Engineer: The target is a SnoaL-like protein from Actinomycetes: MNCLHRLMVSHHDHLADWLSEGKPGSFQAFLDAHDPDFSLVTVPGELLDLAALRSGLSRGGGSRPGLRIRISDMTHLIPGVCQFREQHEVDNRVVDMRIVTAVVRDGRVLGLQETARPVAED

The starting nanobody, numbered sequentially along its chain, is: QVQLQESGGGLVQAGGSLRLSCAASAATFSRIDFGWYRQAPGKERAAAAAAYRDGVKAAADSVKGRFTISRDNAKNTVYLQMNSLKPEDTAVYYCAANEVGRLVYSYWGQGTQVTVSS

The two are predicted to dock like this:
């Protein structure tokens, strides 16, 4: 398991612990893993900084009972940049799937861009 | 935008049952996840149950086996069936909804009071 893979797994484990069980220490560990200049492009196309991410997630503790997040199929594009599959599971059933590009600087998540398969059939 | 309105709260004796409803008004629902939260006096808001757009459901351990969430996608309505109610279930219950691609619920109702007497 390489350094970027371990970082992404740890980052998402902390998030899943927060969302599933509301562990305040997990939320703080999740937030601490981000570069101060962090930016996120969400699936709907919003651009969020770290303050907005913190604000949006702060009310989410325990909101997803039973949630687990699995990281797989990581590809390293260049040093500090990877792409991977982010799978959300509840009771061993997949409830969401995302393809994520991550940018890491100095051991912290600098950027995330998330894409999911559209399921809208109009 | 999703607008949520809860109904069905009230006073009930311990051991009783109550069914909460949450009507969601939105121009387009293709894939929305819903949840029920509760906030007891002096405590933080906590999840009770979640219903995902693909039919997966989960309940918090404290209410597992007693509370059942269900959804009617044709009516954009979510229900929380609460059985075997206990005084510690007394709380304001909130419906919440989340659009595709978000991790936490972005839309919240005003809440409905549930009071369980001993």
């Amino acid at each position: 398991m390489n350094c970027l893979h371990r970082l992404m797994v740890s980052h998402h484990d902390h998030l899943a612990d927060w969302l599933s069980e509301g562990k305040p220490g997990s939320f703080q560990a999740f937030l601490d893993a981000h570069d101060p200049d962090f930016s996120l492009v969400t699936v709907p196309g919003e651009l969020l900084d770290l303050a907005a991410l913190r604000s949006g997630l702060s009310r989410g503790g325990g909101s997803r009972p039973g949630l687990r997040i699995r990281i797989s199929d990581m590809t390293h594009l260049i040093p500090g940049v990877c792409q991977f599959r982010e799978q959300h599971e509840v009771d061993n059933r997949v409830v969401d799937m995302r393809i994520v590009t991550a940018v890491v600087r100095d051991g912290r998540v600098l950027g995330l861009q998330e894409t999911a398969r559209p399921v809208a059939e109009d | 935008q999703v607008q949520l309105q809860e109904s069905g709260g009230g006073l009930v004796q311990a051991g009783g049952s109550l069914r909460l409803s949450c009507a969601a008004s939105a121009a387009t629902f293709s894939r929305i996840d819903f949840g029920w939260y509760r906030q007891a006096p002096g405590k933080e808001r906590a999840a009770a149950a979640a219903a995902y757009r693909d039919g997966v459901k989960a309940a918090a351990d404290s209410v597992k086996g007693r509370f059942t969430i269900s959804r009617d996608n044709a009516k954009n309505t979510v229900y929380l069936q609460m059985n075997s109610l206990k005084p510690e279930d007394t709380a304001v219950y909130y419906c919440a909804a989340n659009e595709v691609g978000r991790l936490v619920y972005s839309y919240w109702g005003q809440g409905t009071q549930v009071t369980v007497s001993s």

Analyst: Every structure and outcome here reflects a computational prediction rather than a laboratory measurement.

Engineer: What does swapping the binder's Ala59 to Pro, in CDR2, do?

Analyst: It gives a poorer predicted binder. Ala59 only grazes target Pro65, and the variant has no reliable pose to interpret. Proline may distort the local backbone.

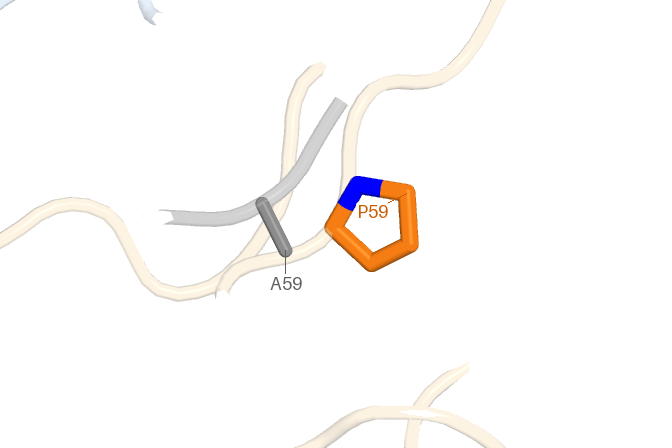
Ala59 to Pro, with the old side chain gray and the new one orange; target residues, otherwise blue, are too distant to draw. Here and below, any dashes link polar atoms that lie close in one sampled model; the text counts only contacts that most of the models share.

Engineer: And Ser30 to Asn, in CDR1?

Analyst: Computed binding is about unchanged. Neither side chain holds a contact with the target. Binder Arg45 no longer sits near the like-charged target Arg59, without evident benefit. The starting design remains the current lead.

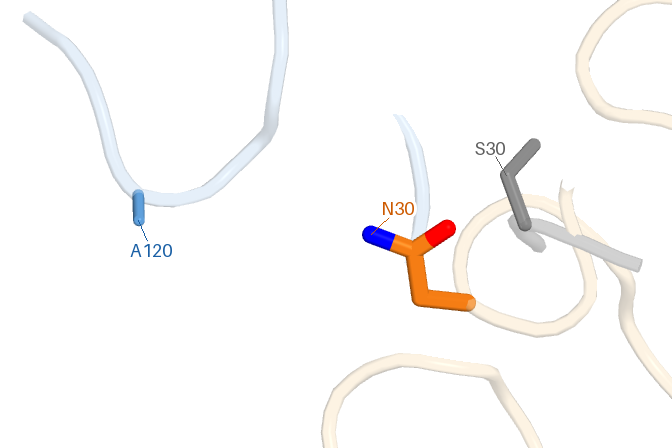
Ser30 to Asn, with target Ala120.

Engineer: What about Asp54 to Thr, in CDR2?

Analyst: Computed binding goes up sharply, making this the current lead. Asp54 only brushes target Arg93, Val94 and Val95. Threonine rests against target Val95 and Val119, and its backbone hydrogen-bonds to that of target Asp122. A neutral, methyl-bearing side chain probably suits those valines better than a carboxylate. The gain comes despite binder Tyr105 leaving target Ser63.

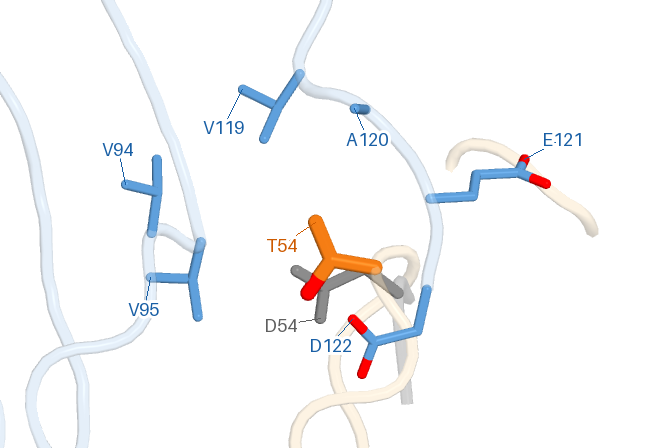
Asp54 to Thr, with target Val95, Val119 and Asp122.

Engineer: How does Val104 to Ile, in CDR3, fare?

Analyst: It performs about the same in silico and is not kept. Valine sits against target Leu57, while isoleucine only skims Gly56, Leu57 and Gly60. Binder Tyr52 also loses its packing against target Arg64.

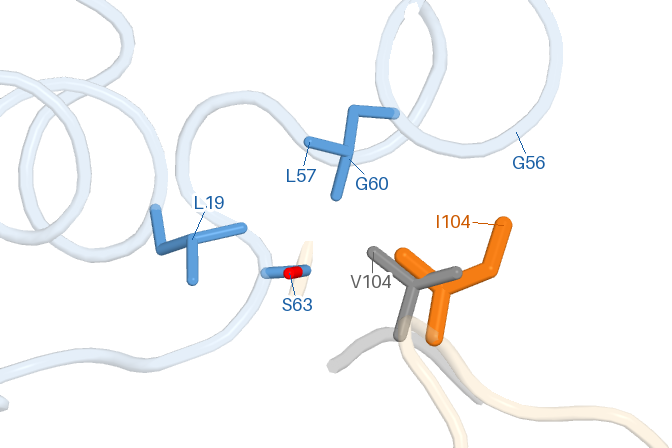
Val104 to Ile, with target Gly56, Leu57 and Gly60.

Engineer: Val56 to Lys, in CDR2?

Analyst: That is expected to reduce affinity greatly. Valine touches target Val90, Arg93 and Val95, and lysine loses Val90. Placing a positive charge beside that arginine probably adds to the cost.

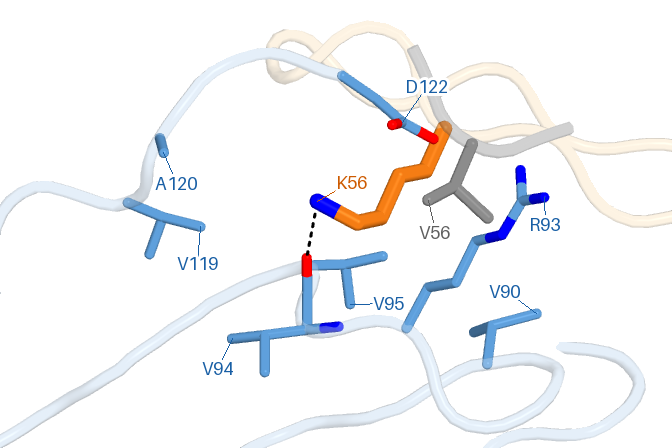
Val56 to Lys, with target Val90, Arg93 and Val95.

Engineer: What happens with Leu103 to Val, in CDR3?

Analyst: Computed binding goes down. Leucine reaches the target's helical residues Leu15 and Leu57, while valine keeps only Leu57. It seems too short to span this hydrophobic patch.

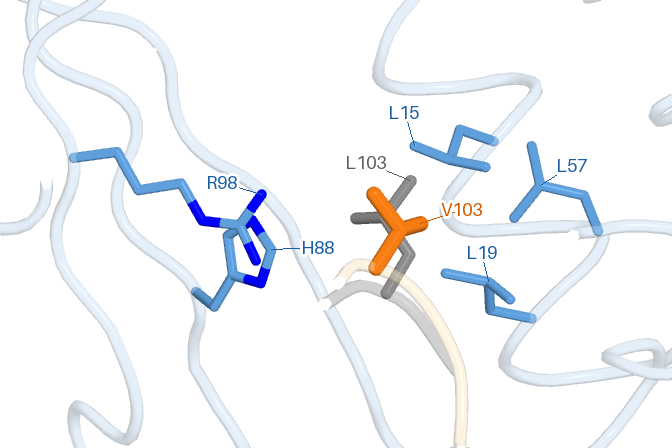
Leu103 to Val, with target Leu15, Leu19 and Leu57.

Engineer: And Ala58 to Pro, in CDR2?

Analyst: It is a much poorer predicted binder. Alanine lightly touches target Pro65 and Val90, and the variant cannot be placed with confidence. As at neighboring position 59, the backbone may not accommodate proline's ring or missing amide hydrogen.

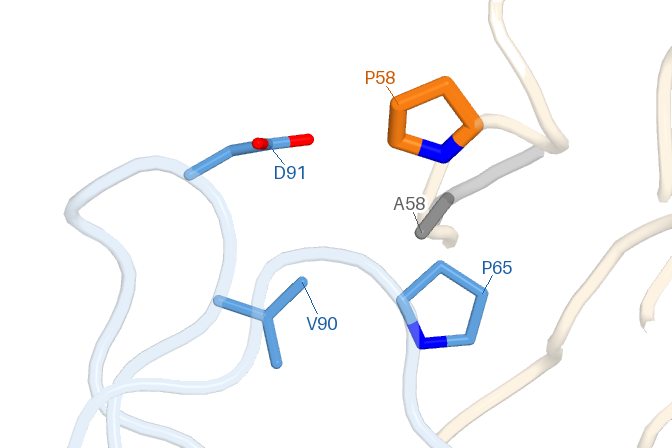
Ala58 to Pro, with target Pro65, Val90 and Asp91.

Engineer: How about Val56 to Ile?

Analyst: It underperforms in silico. Both residues meet target Val90, Arg93 and Val95, so the contacts don't explain the drop. Since lysine is also larger than valine, space may be limited.

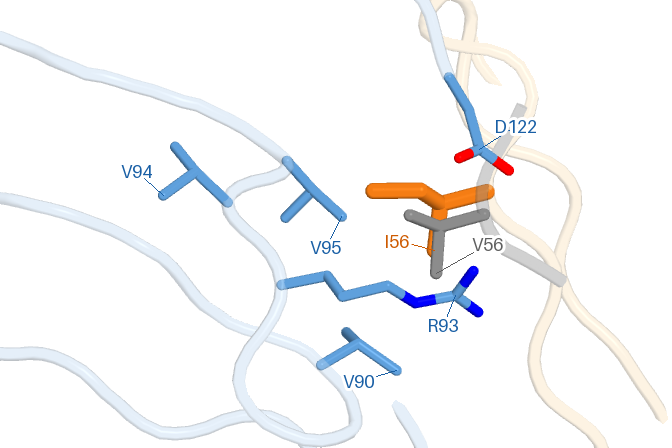
Val56 to Ile, with target Val90, Arg93 and Val95.

Engineer: What does Tyr52 to Phe do, in CDR2?

Analyst: Computed binding goes down steeply. The ring stays against target Val90 and Val95 but leaves Arg64. That packing also disappears harmlessly in the Ile104 variant, so the missing hydroxyl itself may be what matters.

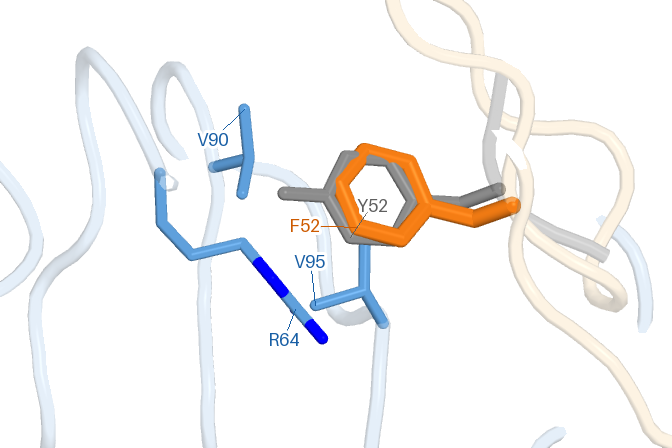
Tyr52 to Phe, with target Arg64, Val90 and Val95.

Engineer: Asn98 to Lys, in CDR3?

Analyst: This is a better predicted binder, and Lys98 joins Thr54 in the current lead. Asparagine hardly reaches target Arg64, whereas lysine lies against it despite their like charges. Binder Tyr52 gains a hydrogen bond to that arginine, and the backbone of binder Lys57 gains one to target Arg93. These gains apparently outweigh the repulsion and the lost contacts of binder Ala47, Arg53 and Val104 with target Ser63, Asp96 and Leu57, respectively.

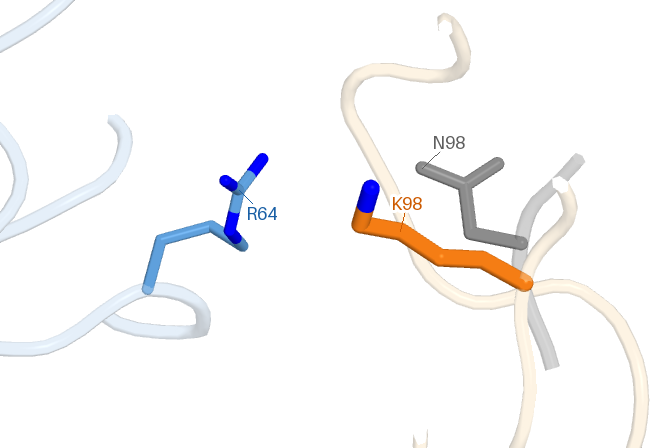
Asn98 to Lys, with target Arg64.

Engineer: What about Leu103 to Ile?

Analyst: The swap is expected to reduce affinity. In the current lead, leucine contacts target Leu15, Leu19 and Leu57, and its backbone hydrogen-bonds to target Arg64. Isoleucine keeps all but Leu15, which valine also misses. Branching nearer the backbone probably fits this patch less well.

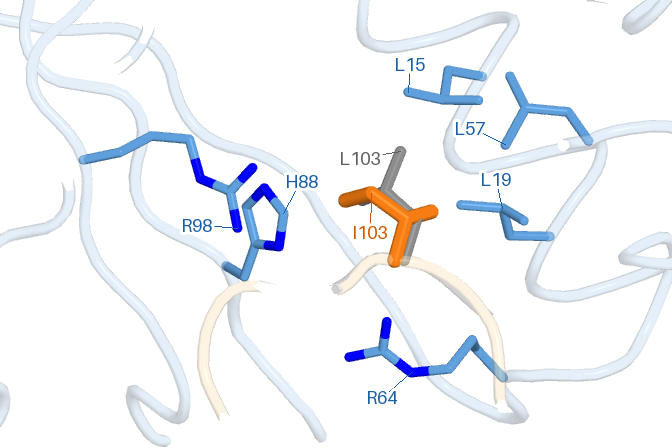
Leu103 to Ile, with target Leu15, Leu19, Leu57 and Arg64.

Engineer: And Gly101 to His, in CDR3?

Analyst: It outperforms the current lead in silico and replaces it. Glycine offers only a backbone hydrogen bond to target Arg98. Histidine preserves that, settles against target Val43 and Ala116, and hydrogen-bonds to target Asp96. Its polar ring seems to fill unused space while serving both kinds of neighbor. Binder Arg53 and Val104 also gain packing against target Glu121 and Gly60, respectively.

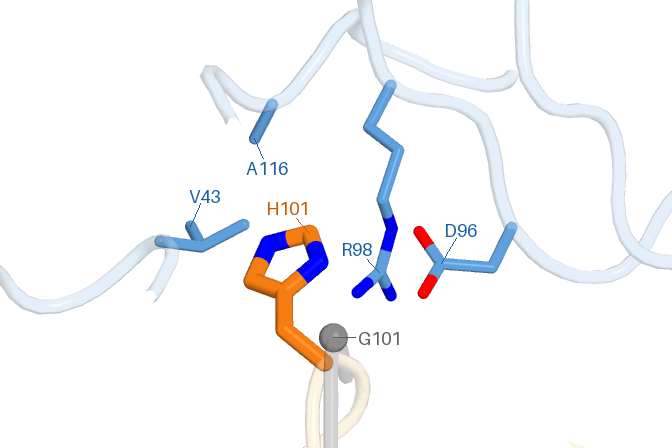
Gly101 to His, with target Val43, Asp96, Arg98 and Ala116.

Engineer: How does Arg53 to Ser, in CDR2, turn out?

Analyst: Predicted binding stays about level, so arginine remains. Serine gives up a salt bridge and packing with target Glu121, plus a hydrogen bond to the backbone of target Val119. A new hydrogen bond from binder Thr54 to the backbone of target Val94 may compensate, or the lost contacts may contribute little.

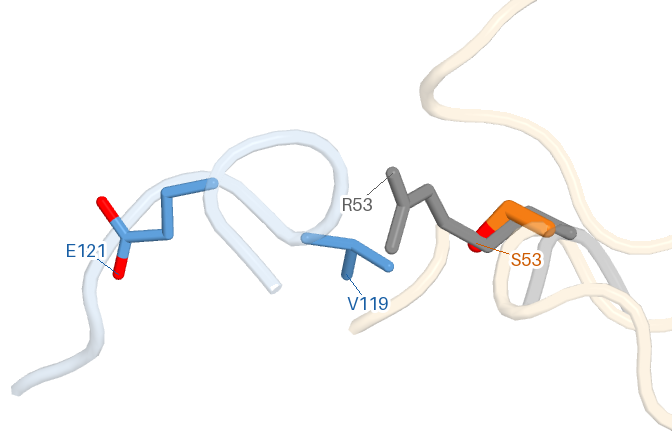
Arg53 to Ser, with target Val119 and Glu121.

Engineer: Tyr105 to Arg, in CDR3?

Analyst: It underperforms badly in silico. Tyrosine now lies against target Arg64, while its replacement finds no stable partner. That target arginine also loses its hydrogen bond with binder Tyr52 and packing with binder Lys98, though it gains a salt bridge with binder Asp33. The aromatic ring may help hold it in place.

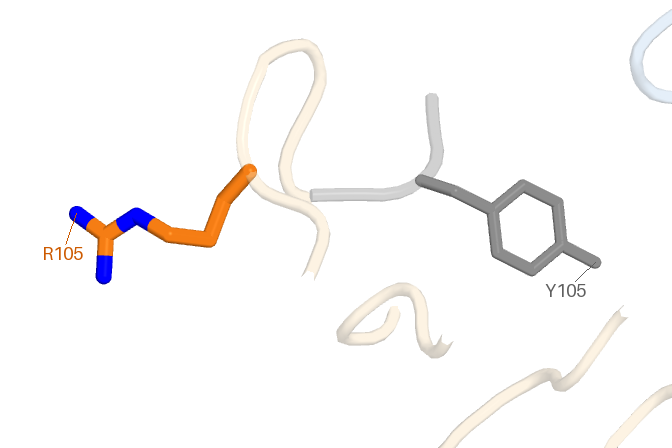
Tyr105 to Arg, with the old binder laid onto the new pose.

Engineer: And Tyr105 to Asp?

Analyst: That is also a far poorer predicted binder. Aspartate loses the packing against target Arg64 and sits near the like-charged target Glu46. Binder Tyr37 and Tyr52 lose their hydrogen bonds, and salt bridges gained by binder Asp33 and Arg53 don't make up the difference. With either charge faring badly, the missing ring is the likely common cause.

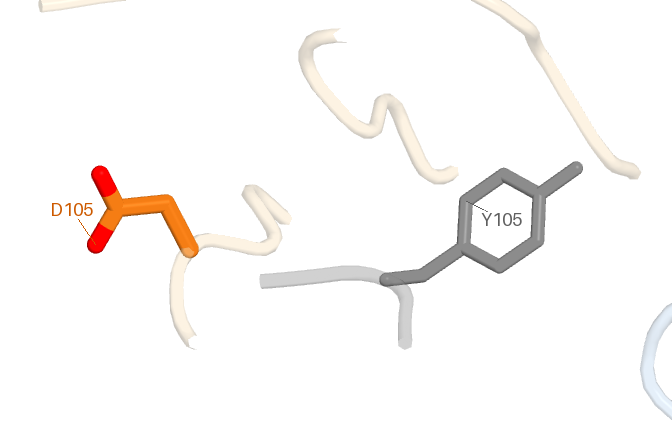
Tyr105 to Asp, with the old binder laid onto the new pose.

Engineer: What does Tyr52 to Asp do?

Analyst: It is expected to reduce affinity substantially. Aspartate keeps target Val95 but loses Val90 and both the packing and hydrogen bond with Arg64. Binder Thr54 also slips off target Val95 and Val119. Taken with the phenylalanine variant, this suggests the position needs both ring and hydroxyl.

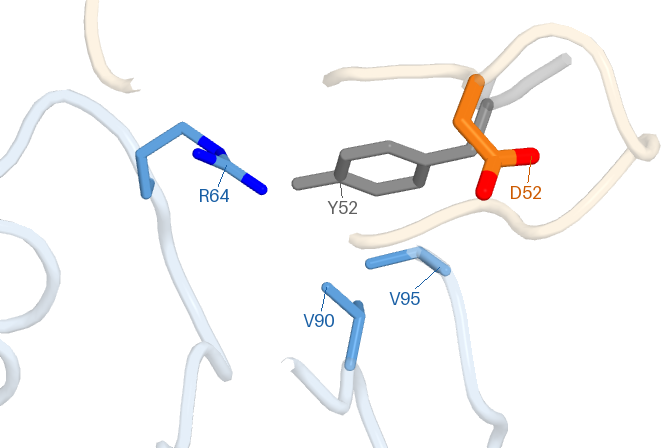
Tyr52 to Asp, with target Arg64, Val90 and Val95.

Engineer: How about Leu103 to Ser?

Analyst: Computed binding goes down. The backbone hydrogen bond to target Arg64 survives, but contact with target Leu15, Leu19 and Leu57 is gone. Serine is presumably too small and polar to cover them.

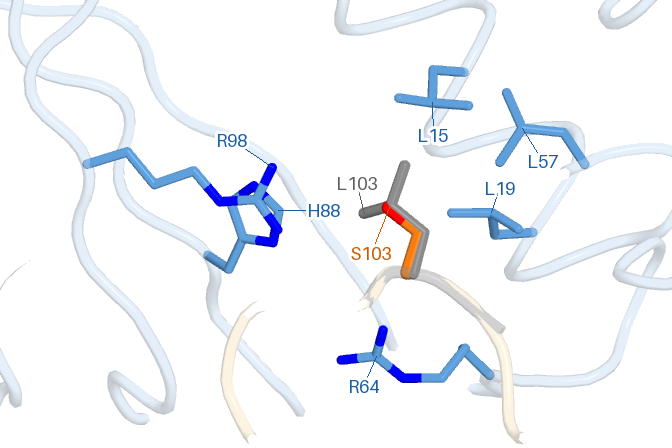
Leu103 to Ser, with target Leu15, Leu19, Leu57 and Arg64.

Engineer: Which design is best overall?

Analyst: The one combining Asp54 to Thr, Asn98 to Lys and Gly101 to His, a far better predicted binder than the start, with a confidently modelled interface: QVQLQESGGGLVQAGGSLRLSCAASAATFSRIDFGWYRQAPGKERAAAAAAYRTGVKAAADSVKGRFTISRDNAKNTVYLQMNSLKPEDTAVYYCAAKEVHRLVYSYWGQGTQVTVSS

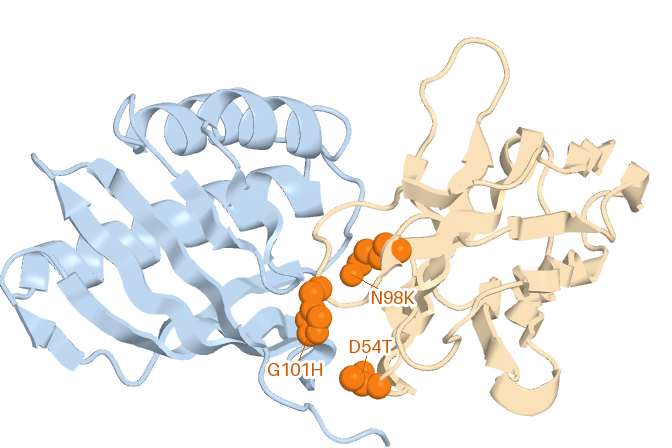
The final complex, with the target pale blue, the binder pale orange and the changed side chains as orange spheres.

Engineer: What does this target want from a binder?

Analyst: In CDR2, the predictions favor threonine at 54 and compact valine at 56, around target Val95. In CDR3, they favor leucine at 103 for the target's leucine patch, and histidine at 101 for packing and hydrogen bonding near target Asp96. They also favor surrounding target Arg64 with binder Tyr52, Tyr105 and the long chain of Lys98. Binder Tyr37 on target Ser63 and binder Arg102 on target Glu46 add contacts that no swap tests directly.

Binder positions 30, 53 and 104 tolerate the swaps tried. The predictions argue against proline at 58 or 59, larger residues at 56, shorter or beta-branched ones at 103, and giving up tyrosine at 52 or 105.